# A minibinder's interface with phage tail protein X

The starting design is a 90-residue helical minibinder that lays its second and third helices against phage tail protein X from Pseudomonadota. Every structure and binding outcome here is a computational prediction, not a measurement.

Target: MSVARAPFPENGITHALQGDTVDLICARFYGRTDGVTEAVLDMNRGLASLGAVLPHGTPVTLPSPRELAPSKPKTINLWD

Starting binder: SIIDIFLERYKKVLFKIGYKKLVKKGIVDDKDLSIVKKVVDNFARSMYDVFERLLKQGKLSKEIVDYLAKRHIRQFVYTVKENVREARAQ

Predicted structure:
Amino acid sequence: MSVARAPFPENGITHALQGDTVDLICARFYGRTDGVTEAVLDMNRGLASLGAVLPHGTPVTLPSPRELAPSKPKTINLWD
Amino acid sequence: SIIDIFLERYKKVLFKIGYKKLVKKGIVDDKDLSIVKKVVDNFARSMYDVFERLLKQGKLSKEIVDYLAKRHIRQFVYTVKENVREARAQ
């Protein structure tokens, strides 16, 4: 199942599995982390303060894939 | 303990990469160091059970610890940014 994404929850909310991090949730539901991790954290204020690993069962609201920026091709950051 | 040794490595890698990135992005300066260290400690605390499970499975190593710290940089940077913003608003 490493390449298969989980179906989006009907109500837009998933619950963290034991040992979950936001990046794992992003990979599970969106297949990527770039541009998604920040969007999920923005939608779930306070989630980041829980540490890297979320407590089991933590509710996480998932932004719709339509609301996310598309995966970017490699670009040069202007301030790097 | 052996887990504590690996947690210290996690903290060092997270801080080394994360702090450099935070300074480069202009998110922190040397006055914010205590906030950065606090977030490092909080992230490490959340990893204890993960490292304990990896140890029991025979999978805990310097390589996996470095990988996890690097993987968590995006969340770490975000968390520090939010904590600095909140501290400056008070």

On binder helix 2, Asn42, Phe43, Ser46 and Val50 follow the target from Ser49 to Val53. On helix 3, Arg71, Arg74 and Glu82 form salt bridges with target Asp23, Glu38 and Arg45, respectively. Among them, binder His72, Gln75, Tyr78 and Thr79 add packing and hydrogen bonds. Each step mutates the binder, starting from the best design so far.

## Helix 3 and its surroundings

The first step changes Arg53 to Glu, Tyr67 to Ser and Glu82 to Tyr, and predicted binding stays about the same. Position 82 trades its salt bridge with target Arg45 for packing on Ala48, while the other two have little target contact. Binder Arg71 loses its bridge to Asp23, but Arg85 gains one to Asp42, so the changes may cancel out. The starting design stays.

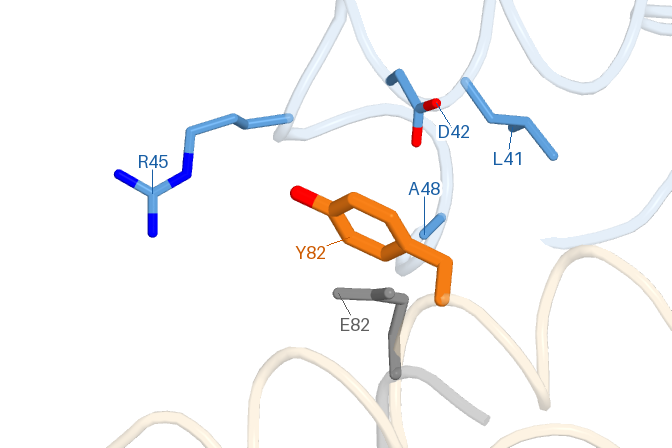
Glu82 to Tyr near target Arg45 and Ala48, with the old side chain gray, the new one orange and target residues blue. Throughout, dashed lines are the polar contacts of just the one model drawn; the text goes by what most predictions agree on, which may be fewer bonds.

After Gln75 to Met, on helix 3, the binder shows a large predicted gain in affinity. Glutamine packs only on target Val22, whereas methionine lies across Thr21, Val22 and Asp23, although binder His72 slips off Thr21. A flexible, nonpolar side chain probably covers this patch without the cost of burying an amide. This becomes the best design so far.

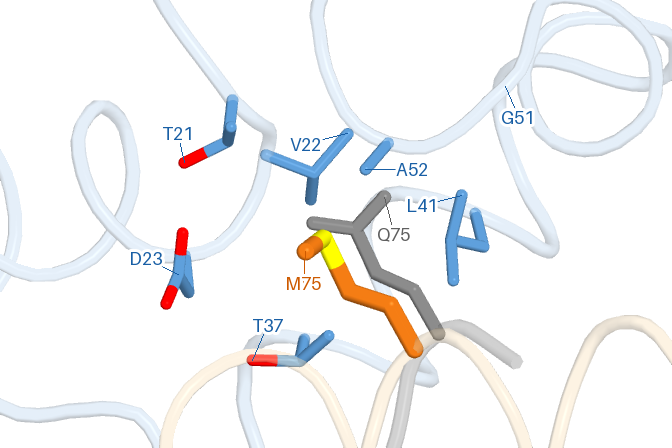
Gln75 to Met beside target Thr21, Val22 and Asp23.

With His72 to Gln, the binder should bind far less avidly than the best design so far. Histidine rests on target Ala52, and the variant has no reliable docked structure. Side-chain shape may matter here, but that modest contact hardly explains so large a loss.

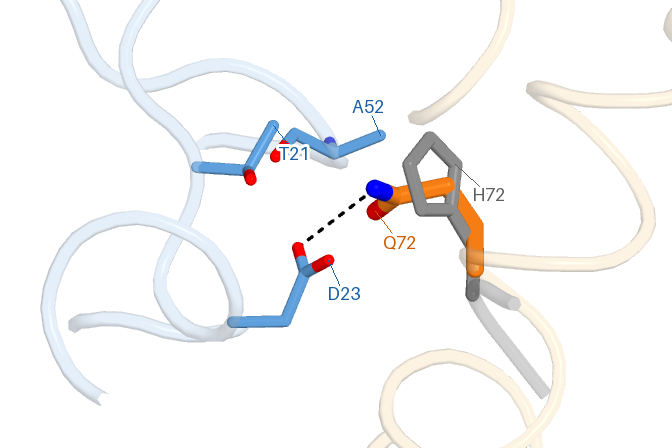
His72 to Gln near target Thr21, Asp23 and Ala52.

Arg74 to Met seems to disfavor complex formation strongly. Arginine lies along target Asp34, Thr37 and Glu38 and pairs with the Glu38 carboxylate. Methionine still touches Thr37 and Glu38 but cannot form a salt bridge, and binder Tyr78 comes off Ala48. This acidic patch apparently needs the positive charge.

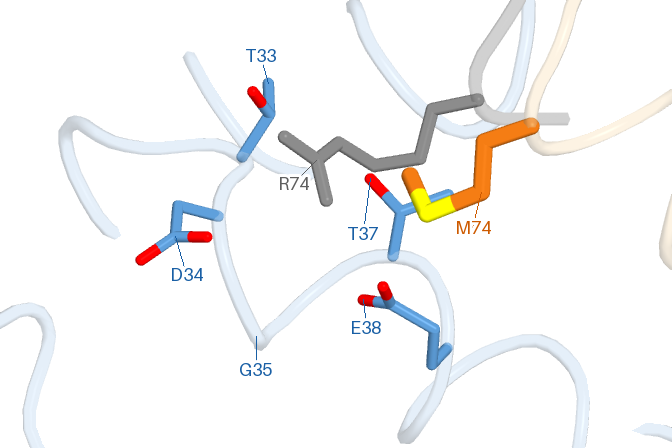
Arg74 to Met beside target Asp34, Thr37 and Glu38.

Next comes Arg74 to Phe, and predicted binding deteriorates sharply. The variant cannot be placed on the target with confidence. A rigid, uncharged ring offers nothing to the Glu38 carboxylate, which fits the same reading.

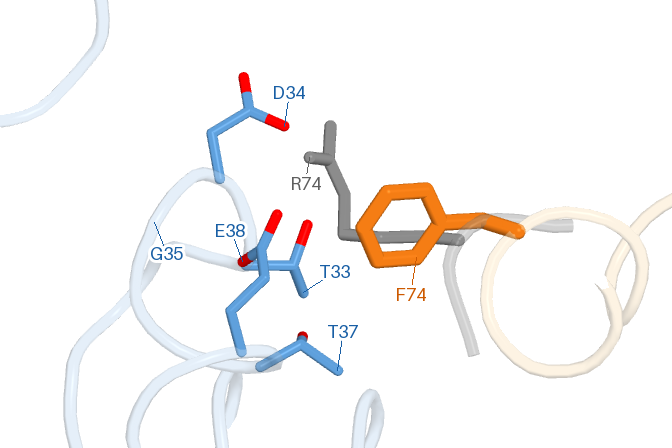
Arg74 to Phe near target Asp34, Thr37 and Glu38.

For the variant with Tyr48 to Ile, His72 to Asn and Thr79 to Ala, the modelled interface binds about as well as before. Position 48 stays clear of the target, while Asn72 and Ala79 keep the packing on target Ala52 and Ala48. Binder Met75 reaches Leu41 and Ala48, but Arg71 lets go of Asp23 and Leu24. Histidine is thus replaceable in this combination, though none of these mutations is kept.

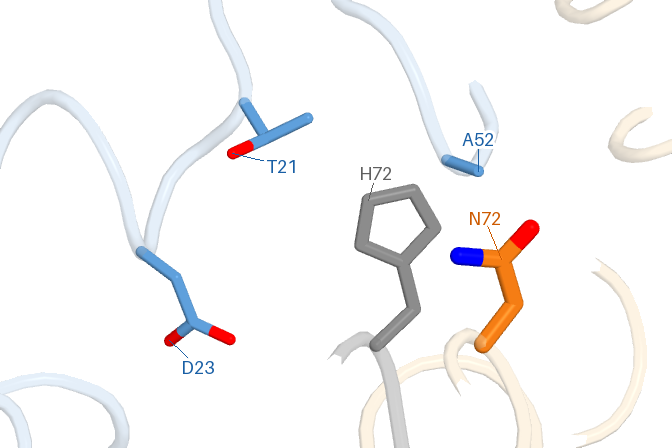
His72 to Asn near target Thr21, Asp23 and Ala52.

With Val50 to Lys, His72 to Phe and Glu82 to Asp, predicted binding falls steeply, and no dependable pose emerges. The original residues meet target Val53, Ala52 and Arg45, respectively. A charge against valine, a larger ring or a shorter acid could each contribute.

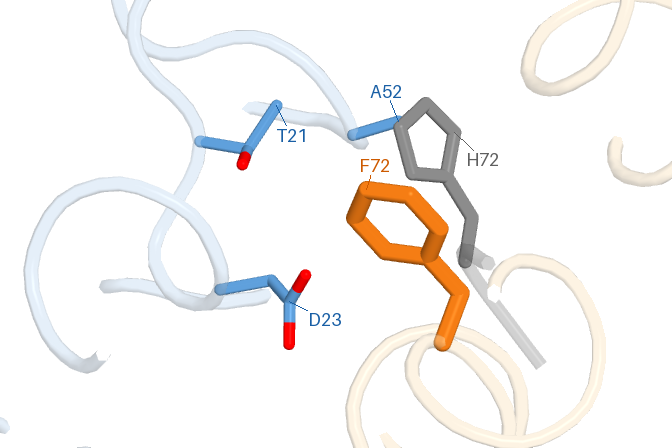
His72 to Phe near target Thr21, Asp23 and Ala52.

After Ser46 to Asp and Arg74 to Tyr, the expected loss in affinity is large, with the docking left uncertain. Ser46 hydrogen bonds to the backbone of target Ala52 and Val53, where a larger, charged group may fit poorly. Tyrosine also removes the charge facing Glu38, so either could be responsible.

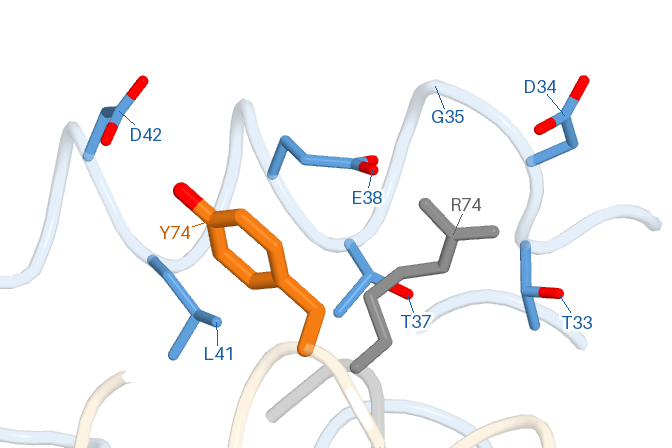
Arg74 to Tyr near target Asp34, Thr37 and Glu38.

The binder with Arg71 to Phe and Glu82 to Asp should bind much less avidly. It has no convincing bound arrangement. Phenylalanine cannot replace the salt bridge to target Asp23, and aspartate may fall short of Arg45, but the two effects are not separated.

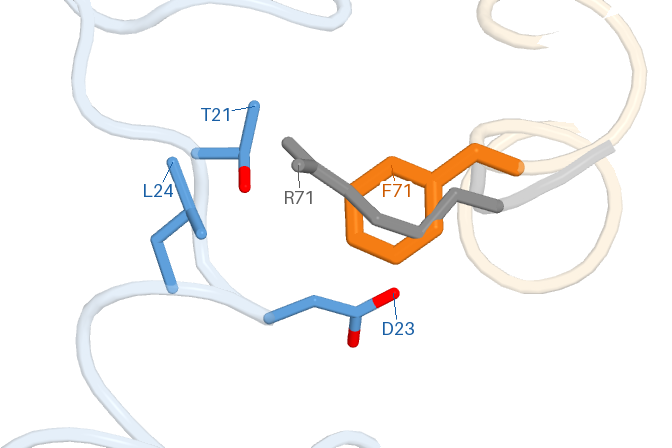
Arg71 to Phe beside target Thr21, Asp23 and Leu24.

## The rim and middle of the interface

Arg53 to Met, on helix 2, seems to work strongly against complex formation. Arginine packs on target Gln18, methionine finds no lasting contact, and binder Met75 loses Asp23. These small changes leave the size of the drop unexplained, especially as glutamate was tolerated here in the first combination.

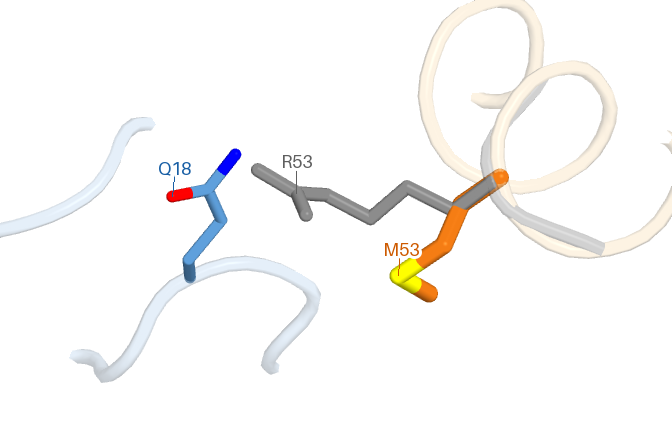
Arg53 to Met near target Gln18.

Tyr78 to Gln with Glu82 to Phe: predicted binding is far worse. Tyrosine spans target Glu38, Leu41, Asp42 and Ala48 and hydrogen bonds to Asp42, while glutamine only grazes Glu38. Phe82 gives up the Arg45 salt bridge to pack on Ala48. Tyrosine made that same trade in the first step without a net loss, so I suspect the missing ring at 78.

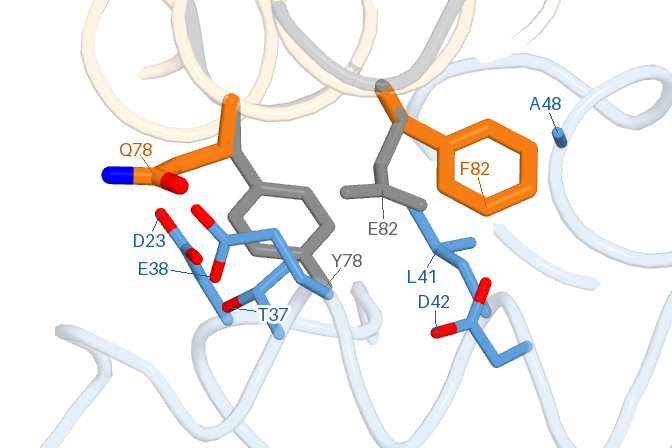
Tyr78 to Gln and Glu82 to Phe near target Glu38, Leu41, Asp42 and Ala48, with the old binder laid onto the new pose.

For Arg53 to Pro, Arg74 to Gln and Tyr78 to Phe, the interface is predicted to bind much worse. No trustworthy complex results. Proline may disrupt helix 2, glutamine lacks the charge for target Glu38, and phenylalanine lacks the hydroxyl for Asp42, so no single cause can be assigned.

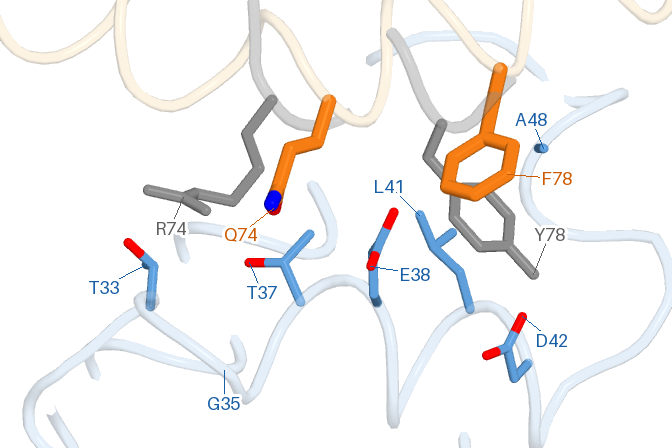
Tyr78 to Phe and Arg74 to Gln near target Glu38, Leu41 and Asp42.

With Tyr10 to Leu, Arg71 to Asp and Met75 to Asn, predicted binding drops heavily and the binder's placement is unresolved. Tyr10, on helix 1, only brushes target Ala52. Likelier causes are an acid facing Asp23 and a short, polar side chain replacing methionine over Val22.

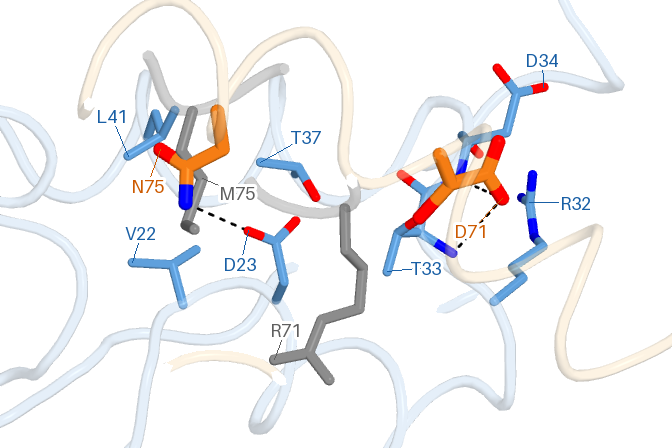
Met75 to Asn and Arg71 to Asp near target Val22 and Asp23.

## Outer positions, the acidic patches and the backbone contacts

After Ile3 to Val on helix 1 and Tyr48 to Arg on helix 2, the binder shows a predicted gain in affinity. Neither position touches the target steadily, before or after, so the contacts offer no explanation. Both mutations carry forward into the best design so far.

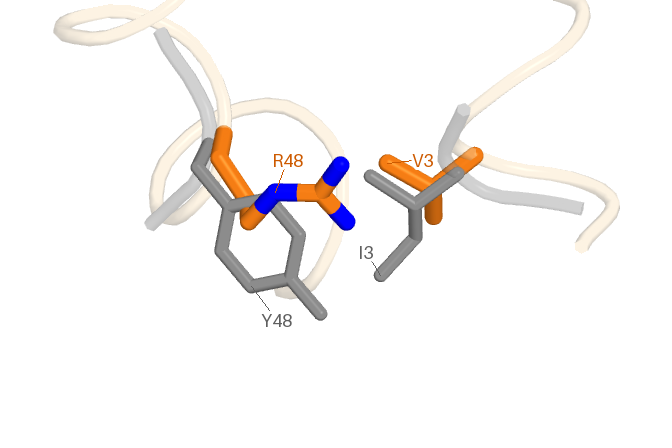
Ile3 to Val and Tyr48 to Arg, with no target residue close enough to draw.

With Arg71 to Tyr and Arg74 to Ser, the binder should bind far less avidly. Its position on the target becomes unreliable. Neither replacement can form a salt bridge with target Asp23 or Glu38, and the loss at 74 alone might suffice, given the earlier single mutations.

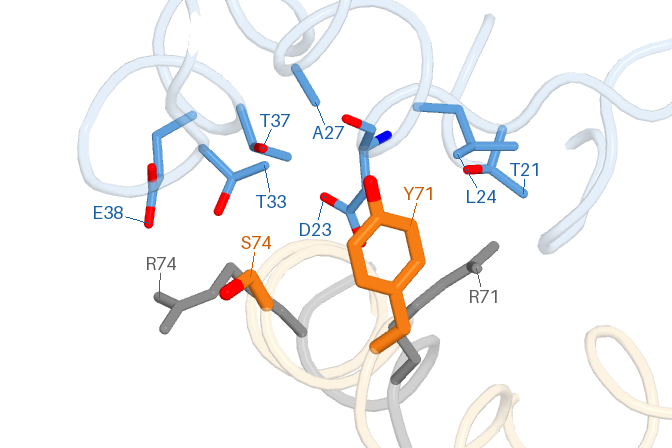
Arg71 to Tyr and Arg74 to Ser near target Asp23, Leu24 and Glu38.

Together, Lys21 to Glu, Asp49 to Gly and Thr79 to Ala seem to favor complex formation. Only position 79 touches the target, still at Ala48. Binder Tyr78, Glu82 and Asn83 gain hydrogen bonds to the Leu41 backbone, the Gly46 backbone and Ser49, respectively, while Val50 and Arg74 lose packing. Alanine may let helix 3 settle closer, but it also appeared in an earlier combination with no net gain and cannot take sole credit. All three are kept.

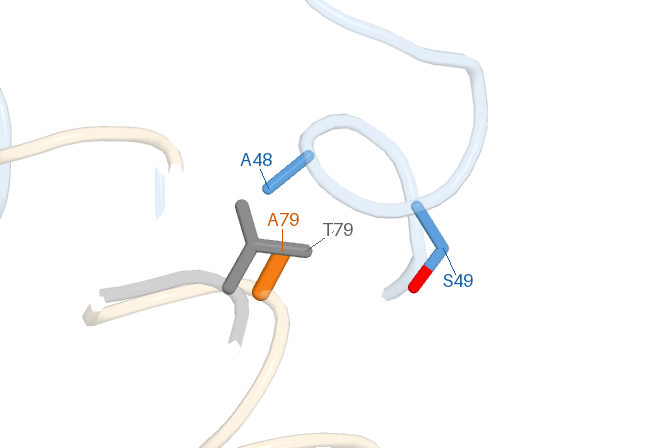
Thr79 to Ala beside target Ala48 and Ser49.

Ser46 to Phe with Ala79 to Ile: predicted binding deteriorates greatly, leaving no credible docking. Both put bulk where small residues sit close to the target, Ser46 at Gly51 to Val53 and Ala79 at Ala48. Crowding at either site is plausible.

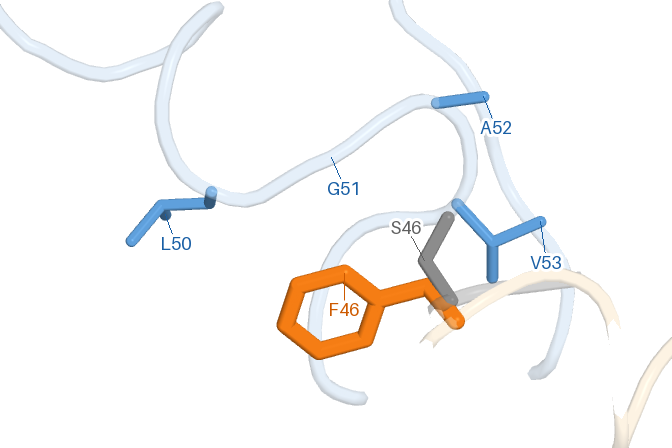
Ser46 to Phe near target Gly51, Ala52 and Val53, with the variant laid onto the earlier design's pose.

For Phe43 to Trp with Ser46 to Ala, the modelled interface binds worse. Tryptophan keeps the packing on target Gly51 and Ala52, reaches Ala48 and hydrogen bonds to its backbone. Alanine, however, loses serine's hydrogen bonds to Ala52 and Val53, and binder Asn42 loses its bond to Ser49. Those losses may outweigh the added packing.

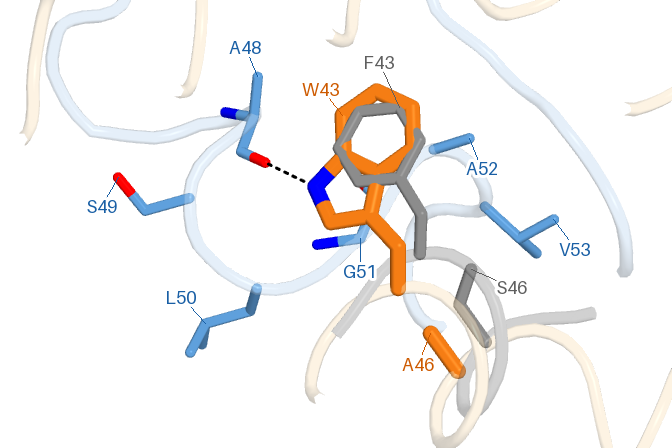
Phe43 to Trp and Ser46 to Ala along target Ala48 to Val53.

## The whole interface

The best design overall carries Ile3 to Val, Lys21 to Glu, Tyr48 to Arg, Asp49 to Gly, Gln75 to Met and Thr79 to Ala. It is predicted to bind far better than the start, with a confidently modelled interface.

Final binder: SIVDIFLERYKKVLFKIGYKELVKKGIVDDKDLSIVKKVVDNFARSMRGVFERLLKQGKLSKEIVDYLAKRHIRMFVYAVKENVREARAQ

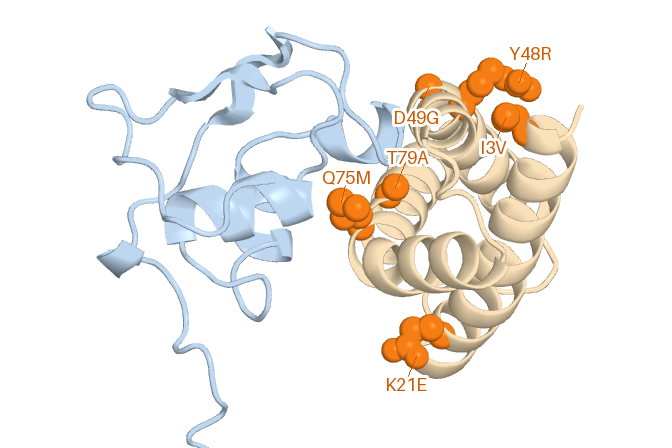
The final complex, with the target pale blue, the binder pale orange and side chains that differ from the start as orange spheres.

The predictions favor a flexible, nonpolar methionine at binder position 75, over target Val22, and arginine at 74, which now bridges to both Asp34 and Glu38. Single mutations support both choices. They also favor keeping His72 on Ala52 and Arg53 at the rim, although combinations tolerate Asn72 and Glu53.

On less direct evidence, the predictions favor Tyr78 for its ring on target Leu41 and its hydroxyl at Asp42, Arg71 opposite Asp23, and a small residue at 79 against Ala48. Along helix 2, the small, polar Ser46 and Asn42 hydrogen bond to target backbone, with Phe43 covering Gly51 and Ala52. Avoid an uncharged residue at 74 or glutamine at 72, and be wary of an acid at 71, losing the ring at 78, or bulk at 46 and 79.